Q: What surface does this minibinder cover on its target, an ECF-subfamily RNA polymerase sigma-70 factor from Acidimicrobiales?

Target: MTAGGWTDVDDPALVTRALDRDDAAFGELLRRHRGAALRVAAVITGSTDDAPDVVQEAFVRAHGRLGTFRGESSARSWLLRVVANEAKNHVRGRTRRRRHEDRHFRLGLRSTDTAEPTDVAAERRLEHERVAAALGRLGRRDREVLGCRFLAGLTEAETADVLGVPVGTVKSRTSRALDRMARELEEQGR

Starting binder: MSALEEVFEDIVKIHKSGDKKERKKALKLLIKALKKLAKQDISDEEVKKIFEKYGDEIWEIFFG

Backbone model:
Amino acid sequence: MTAGGWTDVDDPALVTRALDRDDAAFGELLRRHRGAALRVAAVITGSTDDAPDVVQEAFVRAHGRLGTFRGESSARSWLLRVVANEAKNHVRGRTRRRRHEDRHFRLGLRSTDTAEPTDVAAERRLEHERVAAALGRLGRRDREVLGCRFLAGLTEAETADVLGVPVGTVKSRTSRALDRMARELEEQGR
Amino acid sequence: MSALEEVFEDIVKIHKSGDKKERKKALKLLIKALKKLAKQDISDEEVKKIFEKYGDEIWEIFFG
């Protein structure tokens, strides 16, 4: 065996070796798909800050569940499904905490722990909040489909598999979500 | 290079070089481009090419 190389090992071979308790093969499988996993987690949670912790928890869960993988889908799609489910669990827990906290907190910025941003940096944060608000006004299911398709770069088939919906549903929700986003952003320009 | 790829490239340039007004314009143009992409019979391979080339910048336009 040549030292250090995974270049010639495809995902099915990595899974086979991981099922035989090769943790390095499982680690390489995760490394290959971490970028997509982070984007799926960020789309579903609505937070790039939450995504790394969600992905880490999902990867731990996937390791424990690898023995249940039957090869009915790609290892990538199976892994991203685990990520999507963990992201949804995270959102449910966060929503319960936010209902309690939102009654006491209106501002999330703390001046004591950072150097003050420039006016340009402050404007960029406000712009991102406006986009996040528009995404948040979409129904959760429409936001998830739009994000998987065009923010995480998944195909229609991958999105359908990851979210557990028919492909036709992916197509209709994507179209509806983009129409609503366009309307929301036009109203801001009045 | 496809017409769609040229549109995405222009959008990214507007966003990177622009002030607040032009970044807002870039987001509106991006939504319009994504609507075209969603309605056309574009292959999954062409969509993947766009995201391979511009995915990080699309992400930055939305999430910065």
């Amino acid at each position: 065996m040549t030292a250090g190389g995974w270049t010639d090992v495809d995902d099915p071979a990595l899974v086979t070796r991981a099922l035989d308790r090769d943790d390095a093969a499982f680690g390489e499988l995760l490394r290959r798909h971490r970028g997509a996993a982070l984007r799926v987690a960020a789309v579903i949670t609505g937070s790039t800050d939450d995504a790394p912790d969600v992905v880490q928890e999902a990867f731990v869960r996937a390791h424990g569940r690898l023995g249940t993988f039957r090869g009915e889908s790609s290892a990538r799609s199976w892994l991203l499904r685990v990520v999507a489910n963990e992201a949804k669990n995270h959102v449910r827990g966060r929503t319960r905490r936010r209902r309690h906290e939102d009654r006491h907190f209106r501002l999330g910025l703390r001046s004591t722990d950072t150097a003050e941003p420039t006016d340009v940096a402050a404007e960029r944060r406000l712009e991102h909040e406006r986009v996040a608000a528009a995404l948040g006004r979409l129904g959760r299911r429409d936001r998830e489909v739009l994000g998987c398709r065009f923010l995480a770069g998944l195909t229609e088939a991958e999105t359908a598999d990851v979210l557990g919906v028919p492909v036709g549903t992916v197509k209709s929700r994507t179209s509806r979500a983009l129409d609503r986003m366009a309307r929301e952003l036009e109203e801001q320009g009045r | 290079m496809s017409a769609l790829e040229e549109v995405f490239e222009d959008i990214v340039k507007i966003h990177k070089s622009g002030d607040k007004k032009e970044r807002k314009k870039a987001l509106k143009l991006l939504i319009k481009a994504l609507k075209k992409l969603a309605k056309q019979d574009i292959s999954d391979e062409e969509v993947k090419k766009i995201f391979e080339k511009y995915g990080d910048e699309i992400w930055e336009i939305f999430f910065g």

A: A mostly helical surface, where hydrophobic side chains lie among charged ones. Every structure and outcome here is computed; none is measured.

Q: In binder helix 2, Arg23 pairs with target Glu127 but sits against target Arg124, and Lys24 grazes the target's C-terminal end. In helix 3, Phe63 contacts target Leu135 and Leu151. What is expected of R23H/K24R/F63V?

A: Probably much improved binding, making this the incumbent. His23 rests on target Glu127 and His128, Arg24 takes over the salt bridge, and Val63 meets target Leu107. Less repulsion from Arg124 may help, though no mutation is isolated.

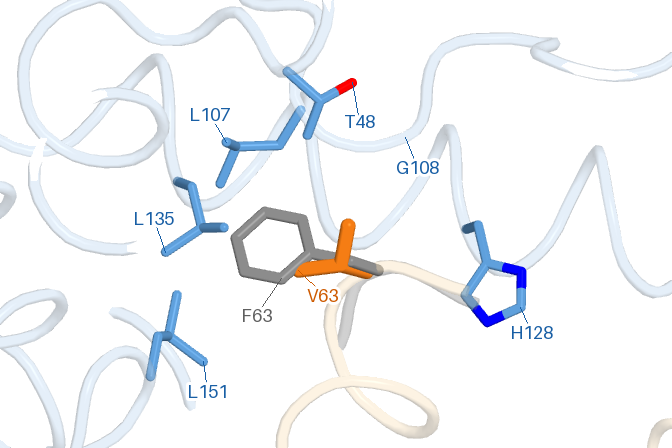
F63V near target Leu107, Leu135 and Leu151, with the old side chain gray, the new orange and target residues blue. Here and below, any dashes link polar atoms that lie close in one sampled model; the discussion ignores those that don't recur across predictions.

Q: Binder loop residue Gly18 hydrogen-bonds through its backbone to target Arg124. Phe51 contacts target Phe150 and Gly153, Ile58 grazes Phe150, and Val63 meets target Leu107. Would dropping G18E/F51V/I58V/V63H mean missing a better binder?

A: No, predicted binding declines sharply, and no reliable placement emerges. Shrinking Phe51 may remove useful hydrophobic cover.

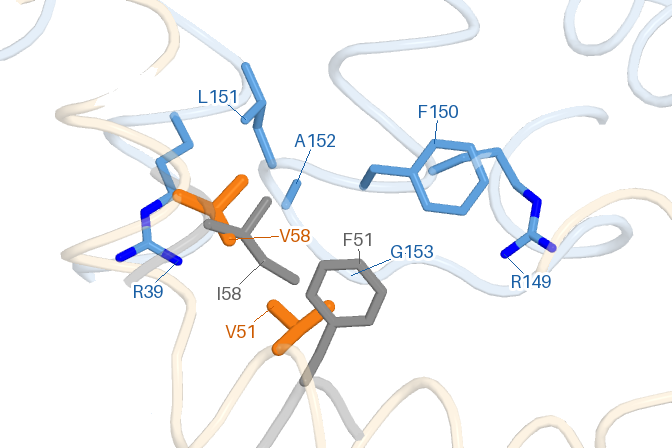
F51V and I58V near target Phe150 and Gly153.

Q: G18Y/I31F/D56W/V63Y replaces Gly18 and Val63 again, plus Ile31, against target Met181 and Ala182, and Asp56, paired with target Arg39. True or false: binding changes very little.

A: False; modelled binding deteriorates greatly, leaving the arrangement uncertain. The added aromatic bulk may crowd the interface, and tryptophan cannot form that salt bridge.

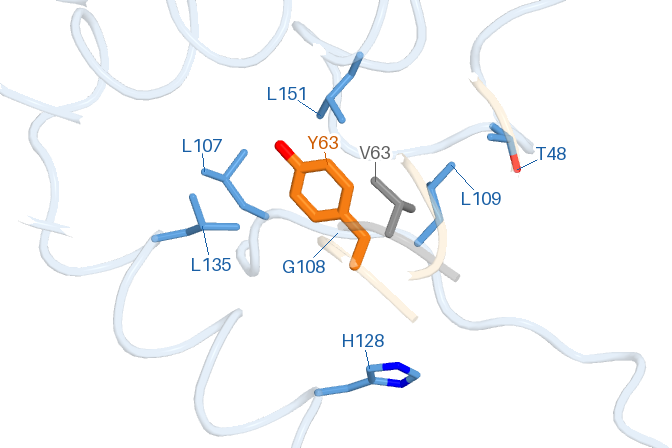
V63Y near target Leu107 and Leu151.

Q: Trp59, in helix 3, lies against target Arg39 and Leu151. How would a binder carrying W59S fare?

A: Likely far worse than the incumbent. Serine hardly reaches either residue, and the binder shifts, losing contacts with target Arg124 and Glu127. This lone mutation suggests that the large indole ring anchors the wider interface.

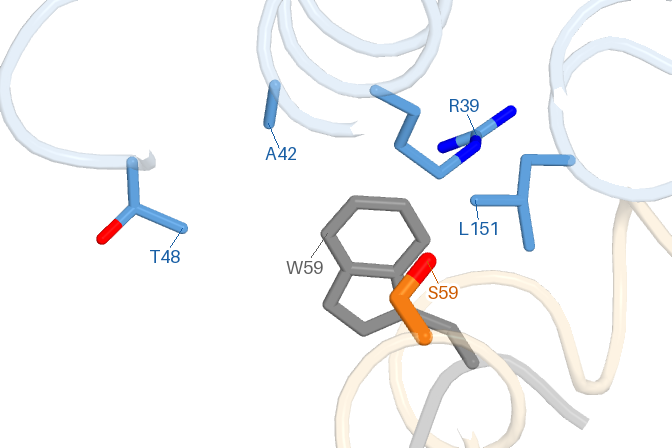
W59S near target Arg39 and Leu151.

Q: Arg24 pairs with target Glu127, while loop residue Gln40 and helix 3's Gly55 skim target Lys171 and Arg39, respectively. What is expected of R24Q/Q40T/G55W?

A: Probably much diminished binding. With no dependable model of the complex, a lost charge pair and crowding by tryptophan are only possible causes.

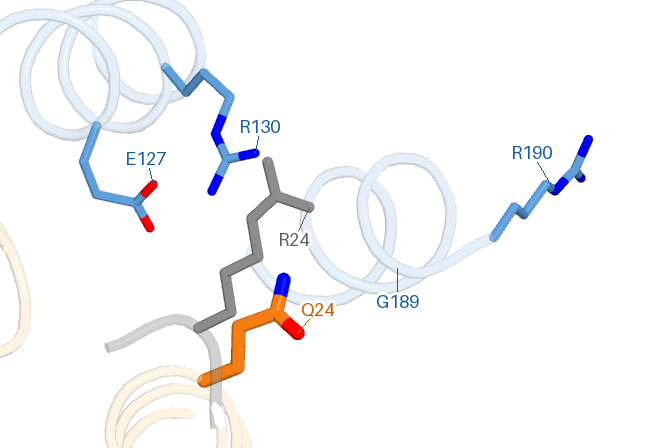
R24Q near target Glu127 and Arg130.

Q: Ile31 contacts target Met181 and Ala182, Lys35 lies on target Leu178 and pairs with Asp179, and Ile58 grazes target Phe150. Would skipping I31L/K35R/I58S forfeit a better binder?

A: No, predicted binding falls steeply, with no clear placement. Serine could weaken the binder's own core, and even conservative swaps can spoil a fit.

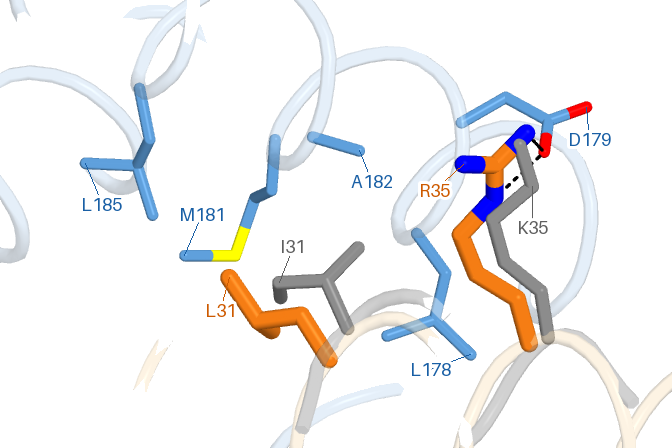
K35R and I31L near target Leu178, Asp179 and Ala182.

Q: His15, in helix 1, only brushes target Arg124. True or false: H15Y changes binding very little.

A: False; predicted binding improves, and this becomes the incumbent. Tyr15 lies against Arg124 and makes a backbone hydrogen bond to it, while Gly18 loses its own. Binder Leu27 also gains target Val131. The larger ring plausibly offers arginine a better surface to rest on.

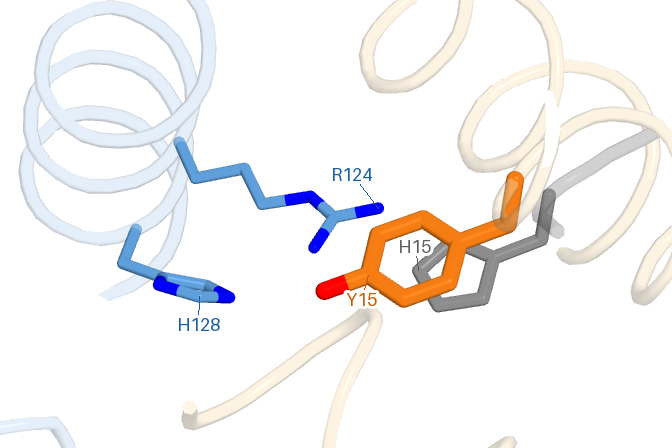
H15Y near target Arg124 and His128.

Q: Ser17, also in helix 1, has no lasting target contact. How would S17K fare?

A: Likely on par with the incumbent, which stays. Lysine finds no steady partner either, which probably explains the indifference.

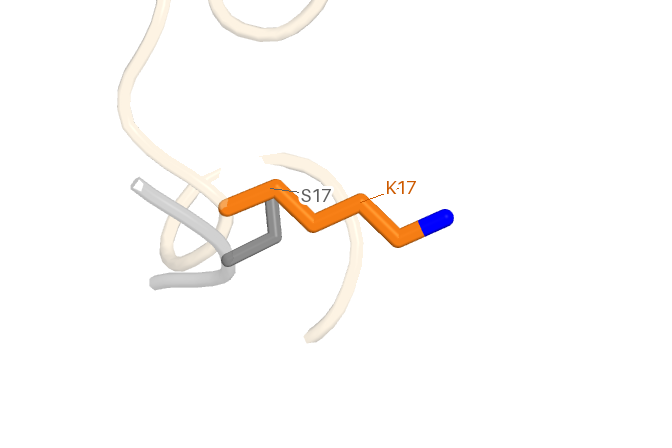
S17K, with no target residue close enough to draw.

Q: In helix 2, Lys20 touches target Asp119. Arg24 and Asp56 pair with target Glu127 and Arg39. What is expected of K20R/R24L/D56G?

A: Probably much weaker binding. Arg20 picks up Glu127, but Leu24 and Gly56 scarcely reach the target, and Tyr15 leaves target Arg124. The new salt bridge apparently cannot offset the losses, and glycine may loosen helix 3.

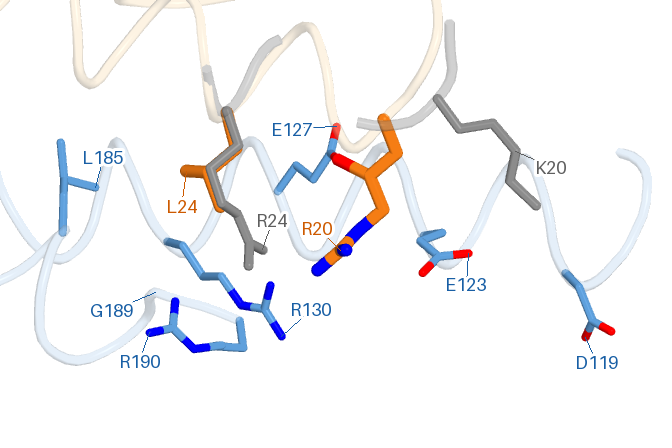
K20R and R24L near target Glu123, Glu127 and Arg130.

Q: Ala38, in helix 2, touches target Phe150. In helix 3, Ile61 skims target His128, and Phe62 contacts target Val131 and Leu151. Would omitting A38G/I61V/F62V mean missing an improvement?

A: No, expected binding drops greatly, and the placement is unresolved. Every mutation trims a side chain, probably leaving hydrophobic surface poorly covered.

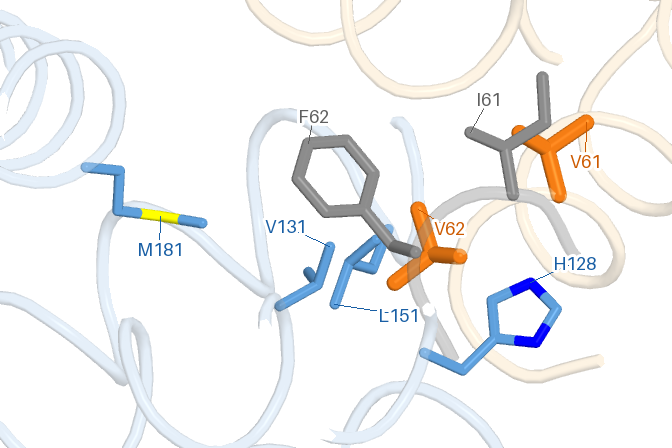
F62V and I61V near target His128, Val131 and Leu151.

Q: Ser17 has no steady partner, Leu27 contacts target Val131 and Leu185, and Leu37 and Phe51 share target Phe150. True or false: S17K/L27I/L37I/F51M changes binding very little.

A: False; predicted binding improves, giving a new incumbent. Ile27 keeps Val131, and Ile37 and Met51 keep Phe150. Binder Lys20 gains a backbone hydrogen bond to target Glu123, and binder Lys39 pairs with target Asp179. Since S17K alone is neutral, the reshaped hydrophobic residues may seat the helices better.

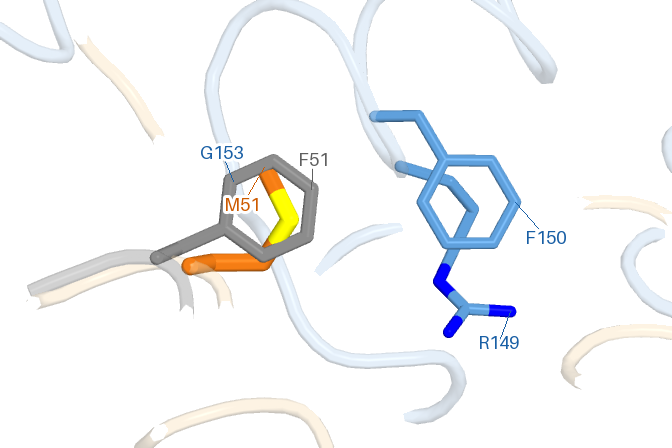
F51M near target Phe150 and Gly153.

Q: Ile27 contacts target Val131, Trp59 covers target Arg39, Thr48 and Leu151, and terminal Gly64 brushes target His128. How would I27H/W59Q/G64T fare?

A: Likely far worse. The binder shifts, His27 meets target Leu185, and Thr64 makes a backbone hydrogen bond to target Arg130. Gln59 makes little contact, so losing the indole is a plausible cause, as with W59S.

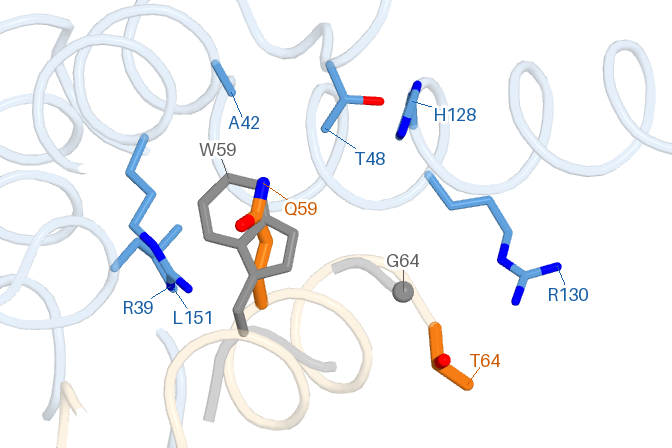
W59Q and G64T near target Arg39, Arg130 and Leu151.

Q: Along helix 3, Asp44 sits near the like-charged target Glu156, Asp56 pairs with target Arg39, and Ile61 skims target His128. What is expected of D44L/D56E/I61M?

A: Probably diminished binding. Leu44 meets target Thr155, Glu56 keeps the salt bridge, and Met61 stays marginal. These local contacts do not explain the decline, though binder Lys20 and His23 lose contacts farther away.

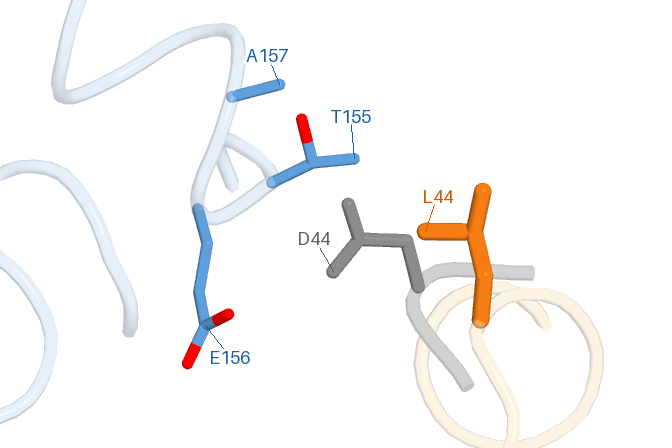
D44L near target Thr155 and Glu156.

Q: Glu60, in helix 3, makes a backbone hydrogen bond to target His128. Would dropping E60D cost a better binder?

A: No, predicted binding is about the same, so the incumbent stays. Aspartate keeps both charge and bond, which presumably depends little on side-chain length.

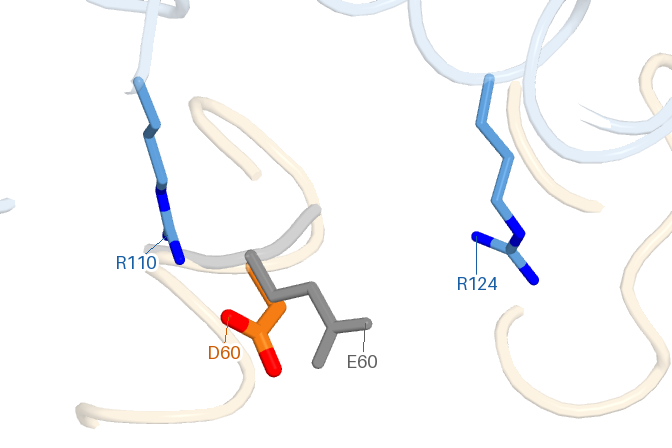
E60D near target Arg110 and Arg124.

Q: His23 contacts target Arg124, Glu127 and His128, Arg24 pairs with Glu127, Met51 covers target Phe150 and Gly153, and Val63 touches target Leu151. True or false: H23R/R24K/M51F/V63F changes binding very little.

A: False; restoring these starting residues greatly weakens predicted binding. Both phenylalanines find hydrophobic partners, but Arg23 pairs with target Glu123, and Lys24 sits near target Arg130 without a salt bridge. Losing Glu127 while keeping that repulsion may be the cost.

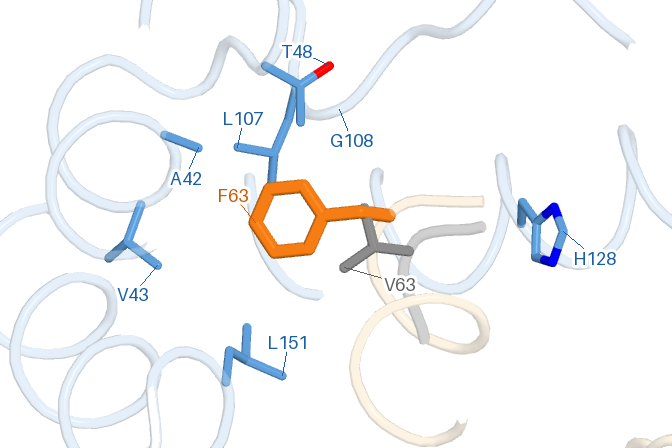
V63F near target Leu107 and Leu151.

Q: Arg24 pairs with target Glu127, while Ile31, Met51 and Trp59 cover patches around target Met181, Phe150 and Leu151, respectively. How would R24K/I31K/M51N/W59F fare?

A: Likely far worse. The binder shifts, Lys24 lacks the salt bridge, and Lys31 moves to target Leu185 and Glu186. Asn51 hydrogen-bonds to Phe150's backbone, and Phe59 retains target Arg39 and Leu151. Polar residues at 31 and 51 may suit these patches poorly, but the blame cannot be assigned.

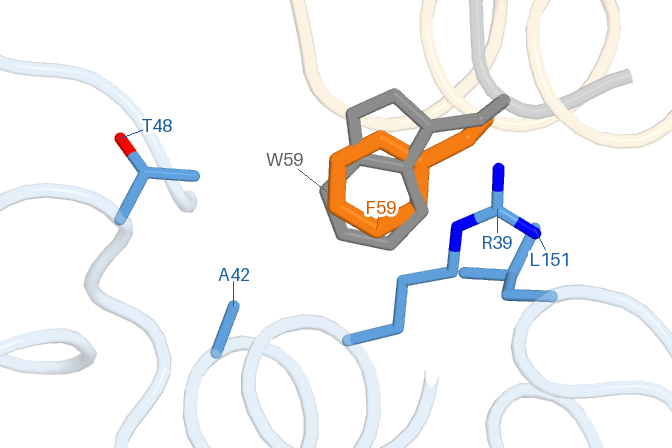
W59F near target Arg39, Ala42 and Leu151.

Q: Which design is best overall?

A: The one carrying H15Y/S17K/R23H/K24R/L27I/L37I/F51M/F63V, predicted to bind far better than the start, with a confidently modelled interface.

Final binder: MSALEEVFEDIVKIYKKGDKKEHRKAIKLLIKALKKIAKQDISDEEVKKIMEKYGDEIWEIFVG

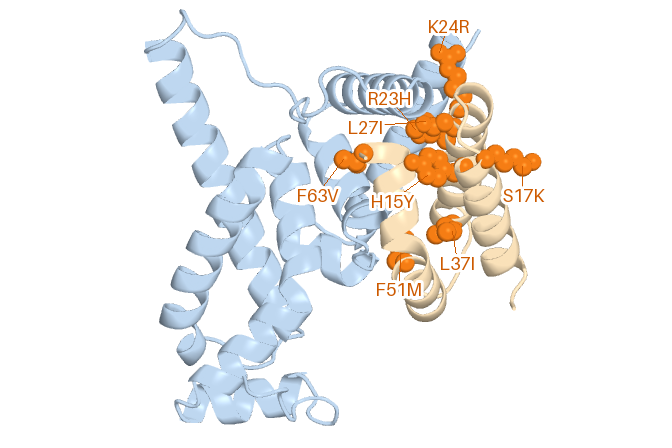
The final complex, with the target pale blue, the binder pale orange and side chains that differ from the start as orange spheres.

Q: What does this target want from a binder?

A: The predictions favor hydrophobic cover: binder Leu34, Ile37 and Met51 on target Phe150; Trp59, Phe62 and Val63 on target Leu151; Ile27 on target Val131; and Ile31 on target Met181 and Ala182. Around these, they favor binder His23 and Arg24 at target Glu127, lysines 35 and 39 at target Asp179, and an acid at 56 facing target Arg39.

Single mutations most directly support the binder's aromatic Trp59 and Tyr15, the latter against target Arg124. The other preferences rest on modelled contacts and combined mutations. Those variants argue against stripping away hydrophobic contacts, making them polar, adding several bulky rings at once, or giving up the salt bridges.